The target was a dynein light chain from an oomycete, and the binder was a nanobody, numbered here sequentially along its chain. All structures and changes in binding described below were predicted by computation, and none was measured.

Target sequence: MSKAVKKDDVTVGALRIVHKDSSKEMEDLIVNSATNALKAYYKGEKNHFTEVAQQIKKELEDANDGCWHVVVGKSFGSFVTHEVKKMVYFFLGQIGFLVFRHG

Starting design: EVQLAESGGGLVEPGGSLRLSCAASGRTSSIRTMGWGRQAPGKQRELVATISSSGSPLYVDSVKGRFTISRDNAKNTVYLQMNSLKPEDTAVYYCNALFYFPGGTVSLSWGQGTQVTVSS

Co-folded model of the target and the binder:
Amino acid sequence: MSKAVKKDDVTVGALRIVHKDSSKEMEDLIVNSATNALKAYYKGEKNHFTEVAQQIKKELEDANDGCWHVVVGKSFGSFVTHEVKKMVYFFLGQIGFLVFRHG
Amino acid sequence: EVQLAESGGGLVEPGGSLRLSCAASGRTSSIRTMGWGRQAPGKQRELVATISSSGSPLYVDSVKGRFTISRDNAKNTVYLQMNSLKPEDTAVYYCNALFYFPGGTVSLSWGQGTQVTVSS
């Protein structure tokens, strides 16, 4: 190996999509963003799920206009209104993510 | 694991252009998305662009119309063409890849970064 690349990968668990109404492009961005934010949490760079949600919200709003909403937790019920093709509800391991645009 | 190596950074005048490359190696068949982030001194790393497995890009508003992300799946390489560069684009640019481990777990790797400096 000629040049070291960072290899301290913390895994975030298996992806399980519970429900979606989203384009593939938005789903991929959402999962990328959530994975990055949850890794930061497991590495101790973030200390609260609110910080995880905040990072995801910021990244989505930087890339897509409108108001994004993010809920992160092990267990929650939800019933929300969302824009067409702008919602994904999924798990990374035991951590659930509800991500949607509305407003 | 997926290893990422960025190249193409440098010093350029305002209004100039640079093309960044990021080559992936290792378990490249498991890569789902690739993208670019950047970190300016004293700031948090921020998203710049992502590109899906289907080749569809998304950009943050601050670079739309100036930057173009593309990928060559045969070479497992992502590119960032940066035009009309401004001093505020000065940062270390990092490539990332979202990928699966065997068993379905997901992870994301970042490269080591390449410096882009825009100054007169």
């Amino acid at each position: 190996m000629s040049k070291a690349v960072k290899k301290d990968d913390v895994t975030v668990g298996a992806l399980r999509i519970v429900h979606k109404d989203s384009s593939k492009e938005m789903e991929d961005l959402i999962v990328n963003s959530a994975t990055n934010a949850l890794k930061a949490y497991y590495k101790g760079e973030k200390n609260h799920f609110t910080e995880v949600a905040q990072q995801i919200k910021k990244e989505l709003e930087d890339a897509n206009d409108g108001c994004w909403h993010v809920v992160v937790g092990k267990s929650f019920g939800s019933f929300v209104t969302h824009e067409v093709k702008k919602m994904v509800y999924f798990f990374l391991g035991q951590i659930g993510f509800l991500v949607f645009r509305h407003g | 694991e997926v290893q990422l190596a960025e190249s193409g950074g440098g010093l350029v005048e305002p209004g100039g252009s640079l093309r960044l490359s990021c080559a992936a190696s290792g378990r490249t068949s498991s890569i789902r998305t690739m993208g670019w982030g950047r970190q300016a001194p004293g700031k948090q790393r921020e998203l710049v662009a992502t590109i899906s497995s289907s080749g569809s890009p998304l950009y943050v508003d601050s670079v739309k119309g100036r930057f173009t992300i593309s990928r060559d799946n045969a070479k497992n390489t992502v590119y960032l063409q940066m035009n009309s560069l401004k001093p505020e684009d000065t940062a270390v640019y990092y490539c990332n890849a979202l990928f699966y481990f065997p068993g379905g777990t997901v992870s994301l790797s970042w490269g080591q970064g390449t410096q882009v400096t825009v100054s007169s």

The nanobody sat against a target helix, with its Leu58 on Glu25 and Leu29, Leu98 on Val31, Asn32 and Thr35, and Trp110 hydrogen-bonded to Asn36. Its CDR3 loop also paired backbone to backbone with the target's Val12 and Gly13, while its framework met Glu59 and Asp62. Each new design was compared with the parent sequence, meaning the best one so far.

The first design put methionine in place of Leu58, in CDR2, and the predicted effect was neutral. Methionine kept leucine's packing on the target's Leu29 but lost the contact with Glu25. A flexible hydrophobic side chain apparently served about as well, and the parent stayed unchanged.

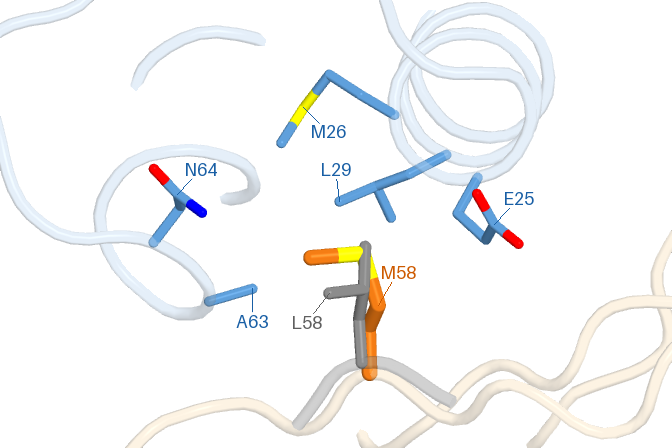
Methionine (new, orange) in place of Leu58 (old, gray), near the target's Glu25, Leu29 and Ala63 (blue). In every panel, a dashed line is a polar contact in that particular model; the text goes by what most predictions agree on, which may be fewer bonds.

Methionine in place of Leu108, in CDR3, was expected to give a weaker binder. It preserved the packing on the target's Asn32 and the backbone hydrogen bond to Lys39, and also reached Asn36. These contacts did not explain the setback.

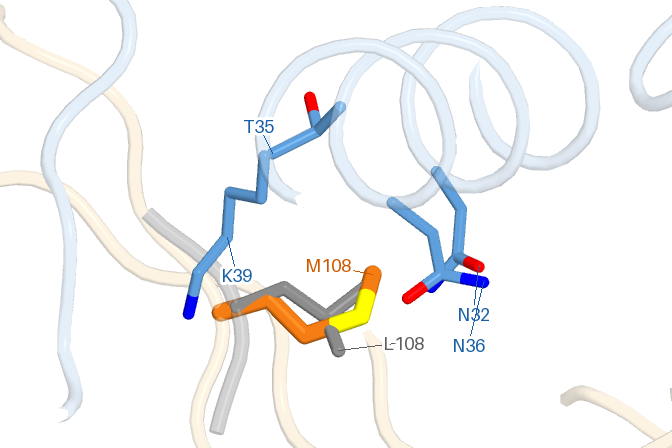
Methionine in place of Leu108, beside the target's Asn32, Asn36 and Lys39.

The next design combined histidine in place of Arg32 and asparagine in place of Thr33, both in CDR1, with tyrosine in place of Thr105 in CDR3. The predicted effect was negative. Histidine only grazed the target's Lys24 and Asp28, asparagine settled against Asp28, and tyrosine extended the contact with Gly13 to Thr11. No single change could be blamed.

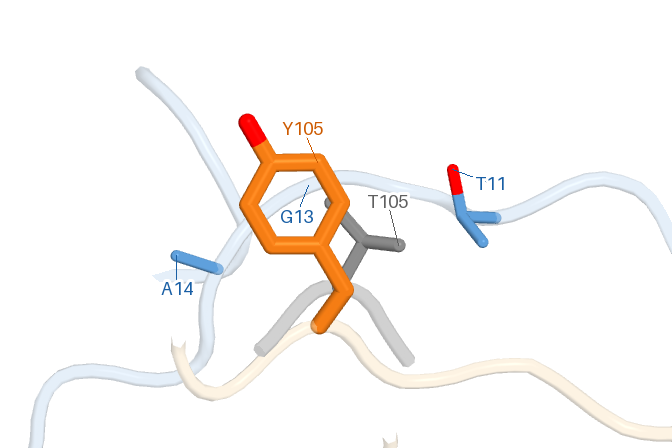
Tyrosine in place of Thr105, with the target's Thr11, Gly13 and Ala14.

With only threonine in place of Arg32, the nanobody was expected to bind more weakly. Arginine had been close to the target's like-charged Lys24, whereas threonine made no lasting contact. Relieving that repulsion should have helped, so the long, positive side chain may have offered something else, perhaps attraction to the nearby acidic residues.

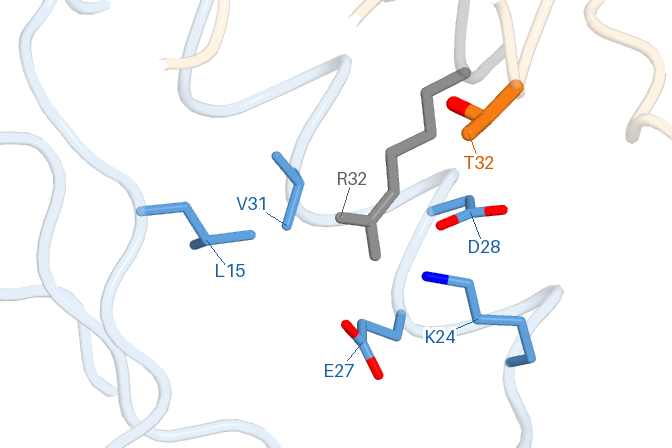
Threonine in place of Arg32, near the target's Lys24, Glu27 and Asp28.

Alanine in place of Thr50, in CDR2, had a negative predicted effect. Threonine had only brushed the target's Leu29, yet the alanine design could not be placed reliably on the target. So light a contact explained little, though threonine may have supported the nanobody's own surface.

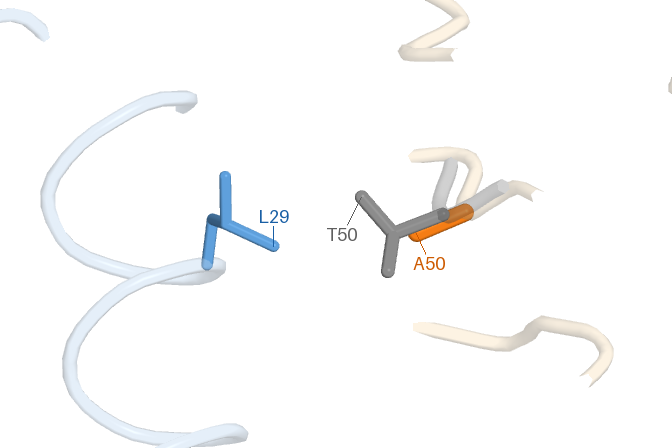
Alanine in place of Thr50, opposite the target's Leu29.

A design with glutamine in place of Leu108 was expected to be a weaker binder. Leucine had rested on the target's Asn32, but the position of the glutamine design was too uncertain to assign contacts. Together with methionine, this suggested that long, flexible side chains suited the site poorly.

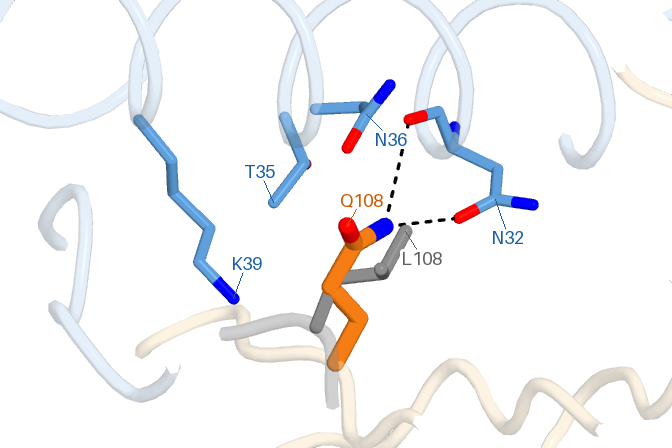
Glutamine in place of Leu108, with the target's Asn32, Thr35, Asn36 and Lys39.

Leucine in place of Thr33 was expected to make a stronger binder. Threonine had hardly reached the target's Asp28 and Asn32, while leucine packed against both, probably filling spare room along the helix. Elsewhere, the binder's Leu58 gained contact with Ala63 and its Val106 with Thr35 and Leu92, although its Ser56 let go of Glu25. This design became the parent sequence.

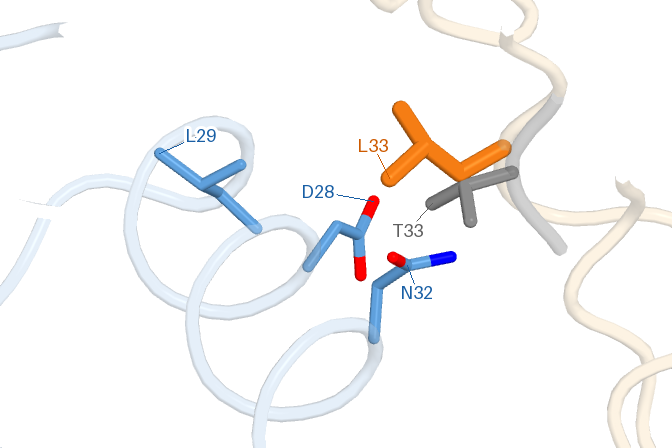
Leucine in place of Thr33, against the target's Asp28, Leu29 and Asn32.

Aspartate in place of Leu33, tyrosine in place of Leu58 and histidine in place of Leu98 together had a strongly negative predicted effect. No dependable arrangement of the complex emerged. The leucines had covered the target's Asp28, Leu29, Val31, Asn32 and Ala63. Making them more polar plausibly cost hydrophobic packing, and aspartate may have repelled Asp28, but these effects could not be separated.

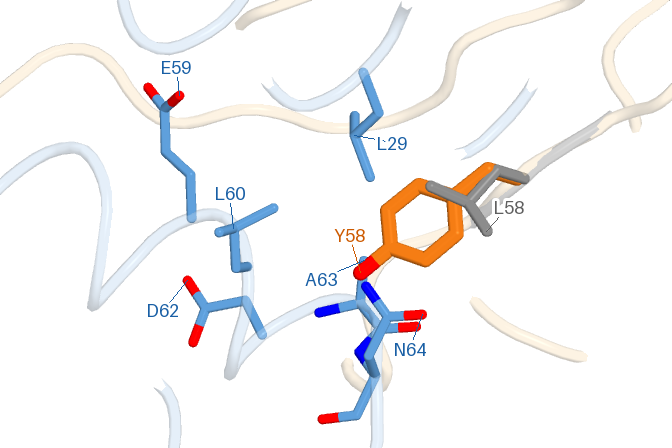
Tyrosine in place of Leu58, laid onto the parent's pose near the target's Leu29 and Ala63.

For phenylalanine in place of Leu98, in CDR3, the predicted effect was negative. The ring met the target's Val31 and Asn32, just as leucine had. However, the binder's Thr105 lost contact with Thr11, and its Val106 lost both the backbone bond to Gly13 and the packing on Thr35. In this parent, the extra bulk may have displaced the loop.

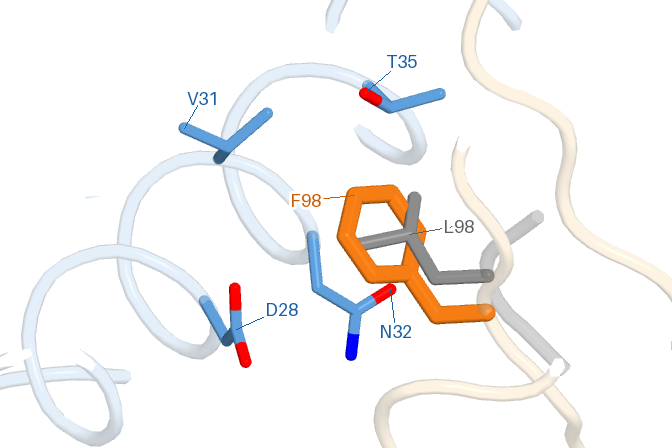
Phenylalanine in place of Leu98, by the target's Val31, Asn32 and Thr35.

With serine in place of Leu108, the design was expected to be a stronger binder. Leucine had been lying on the target's Asn32, Thr35 and Asn36. Serine hydrogen-bonded to Asn36 instead and retained the backbone bond to Lys39. The binder's Asn96 also bonded to Asn36, while its Val106 left Thr35 and Leu92. A short hydroxyl side chain seemed to fit this polar patch where the longer glutamine had not, and serine was carried forward.

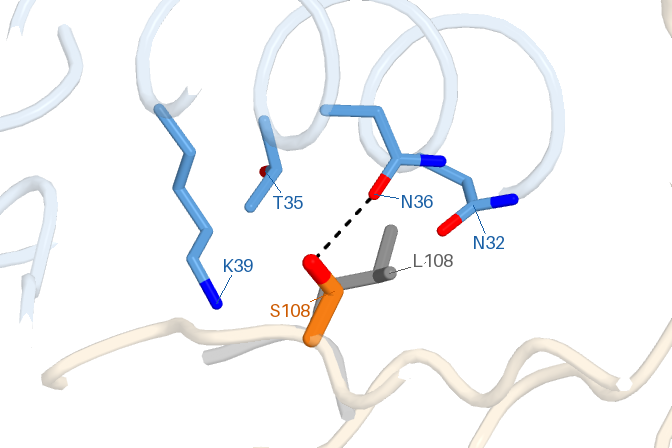
Serine in place of Leu108, facing the target's Asn32, Asn36 and Lys39.

Phenylalanine in place of Arg32, serine in place of Tyr100 and threonine in place of Val106 gave a design expected to be a much weaker binder. In this parent, arginine formed a salt bridge with the target's Asp28, which phenylalanine merely skimmed. Tyrosine and valine had both covered the target's Leu15. Serine made no stable contact, and threonine moved to Leu92 while keeping the backbone bond to Gly13. Losing the salt bridge, uncovering Leu15, or both could have been responsible.

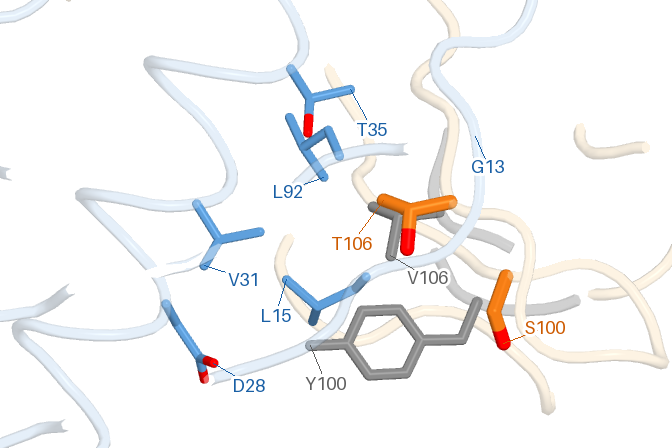
Threonine in place of Val106 and serine in place of Tyr100, near the target's Gly13, Leu15 and Leu92.

Tyrosine in place of Leu58, this time alone, had a negative predicted effect. Leucine had touched both Leu29 and Ala63 on the target, but tyrosine reached only Leu29. The rigid ring probably fitted less well than the aliphatic chains of leucine or methionine.

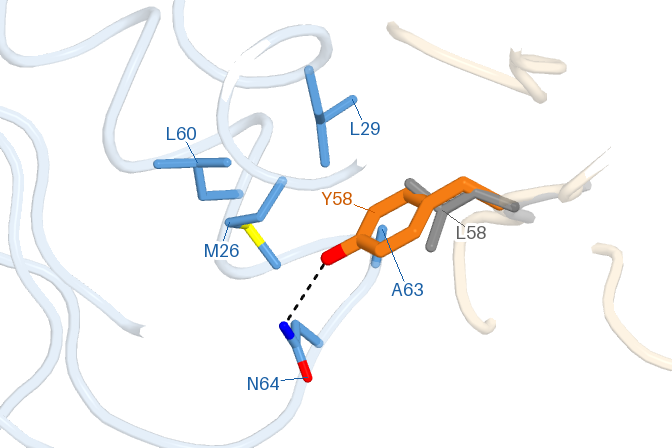
Tyrosine in place of Leu58, among the target's Leu29, Leu60 and Ala63.

Phenylalanine in place of Leu33 was expected to yield a weaker binder. Leucine in this parent packed on the target's Asn32, and the ring added Asp28 and Leu29. The broader contact did not account for the outcome, though the ring may have crowded a space better sized for leucine.

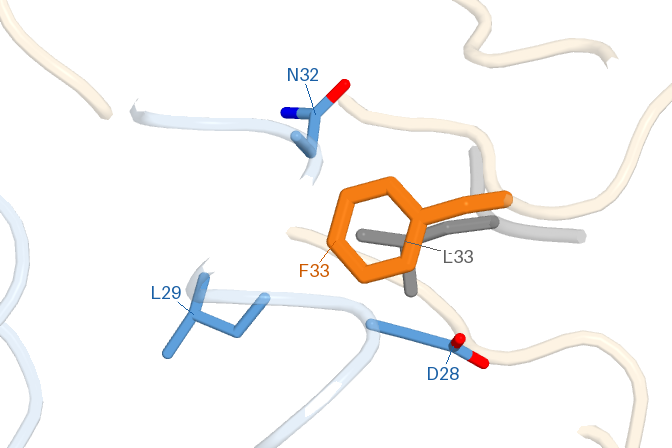
Phenylalanine in place of Leu33, against the target's Asp28, Leu29 and Asn32.

Glycine in place of Ser54, in CDR2, left predicted binding about the same. Serine's faint contact with the target's Glu25 disappeared, suggesting that it had contributed little. The parent kept its serine.

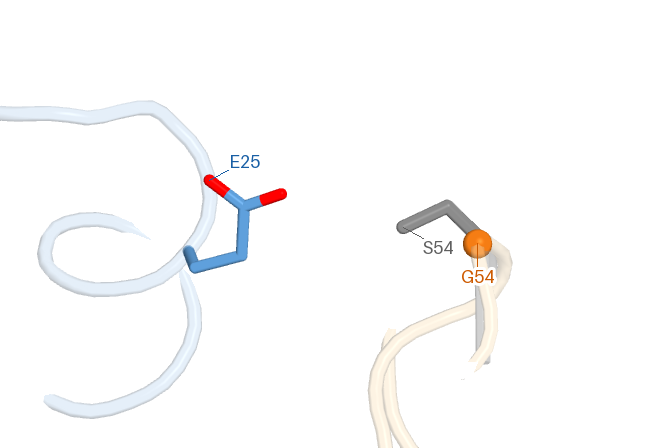
Glycine in place of Ser54, near the target's Glu25.

Another design combined phenylalanine in place of Leu98, aspartate in place of Gly104 and aspartate in place of Ser107, all in CDR3. The predicted effect was positive. Where serine had only skirted the target's Lys39, Asp107 formed a salt bridge with it. Asp104 kept glycine's backbone bond to Leu15, and Phe98 held Val31 and Asn32 while trading Thr35 for Asp28. The binder's Ser108 gained a hydrogen bond to Asn32, although its Leu47 left Glu59, Asn96 lost its bond to Asn36, and Val106 its bond to Gly13.

The salt bridge was a plausible contributor, especially as phenylalanine alone had been unfavorable in an earlier parent, but no design isolated it. All three changes entered the parent sequence.

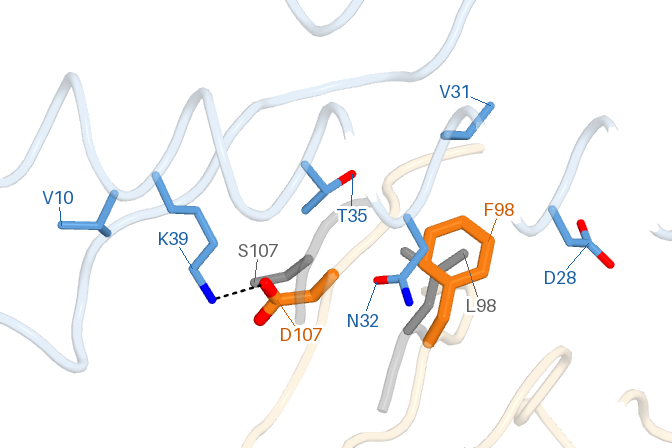
Phenylalanine in place of Leu98 and aspartate in place of Ser107, with the target's Asp28, Val31, Asn32 and Lys39.

Tryptophan in place of Tyr100 had a neutral predicted effect and was not kept. Like tyrosine, it covered the target's Leu15, and it also reached Glu27. The binder's Asp61 meanwhile came close to the target's like-charged Asp65, possibly offsetting any gain.

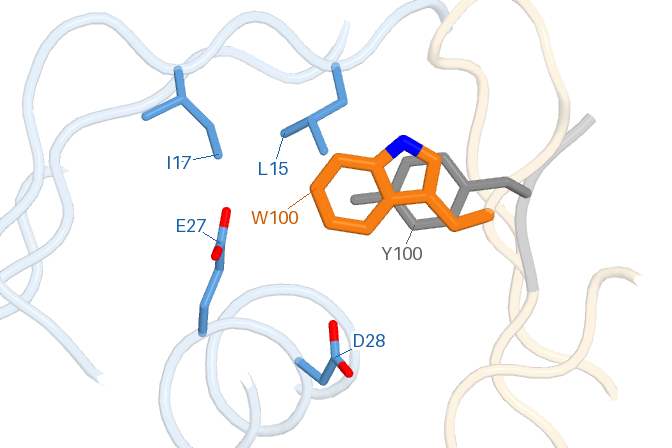
Tryptophan in place of Tyr100, beside the target's Leu15 and Glu27.

The best design overall therefore carried Leu33, Phe98, Asp104, Asp107 and Ser108. It was expected to be a far stronger binder than the start, and its interface was modelled with confidence.

Final design: EVQLAESGGGLVEPGGSLRLSCAASGRTSSIRLMGWGRQAPGKQRELVATISSSGSPLYVDSVKGRFTISRDNAKNTVYLQMNSLKPEDTAVYYCNAFFYFPGDTVDSSWGQGTQVTVSS

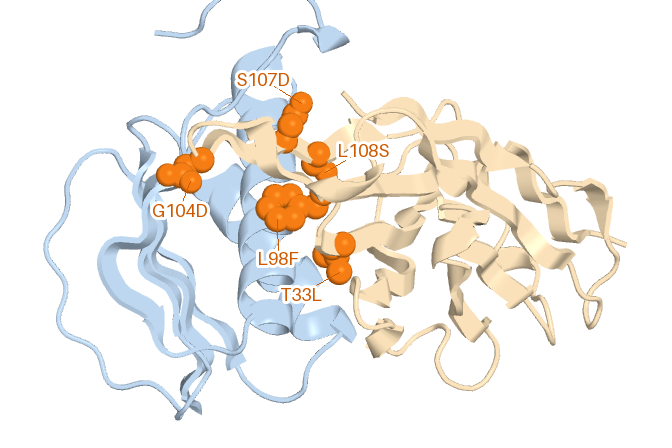
The final complex, with the target in pale blue, the binder in pale orange and the changed side chains as orange spheres.

Against this target, the predictions favored medium-sized aliphatic side chains at binder positions 33 and 58, meeting the target's Asn32 and its Leu29 and Ala63, respectively. The target's Leu15 was best left covered, by an aromatic residue at 100 and valine at 106, with a backbone bond from 104. Position 98 stayed hydrophobic over Val31, although phenylalanine was favored only alongside other changes.

Around this packing, the predictions favored matched polar partners: the binder's Arg32 for Asp28, Asp107 for Lys39, Ser108 for Asn32 and Asn36, and the unchanged Trp110 for Asn36. They argued against aromatic rings at 33 and 58, long flexible side chains at 108, alanine at 50, removing Arg32, and making the packing leucines polar all at once.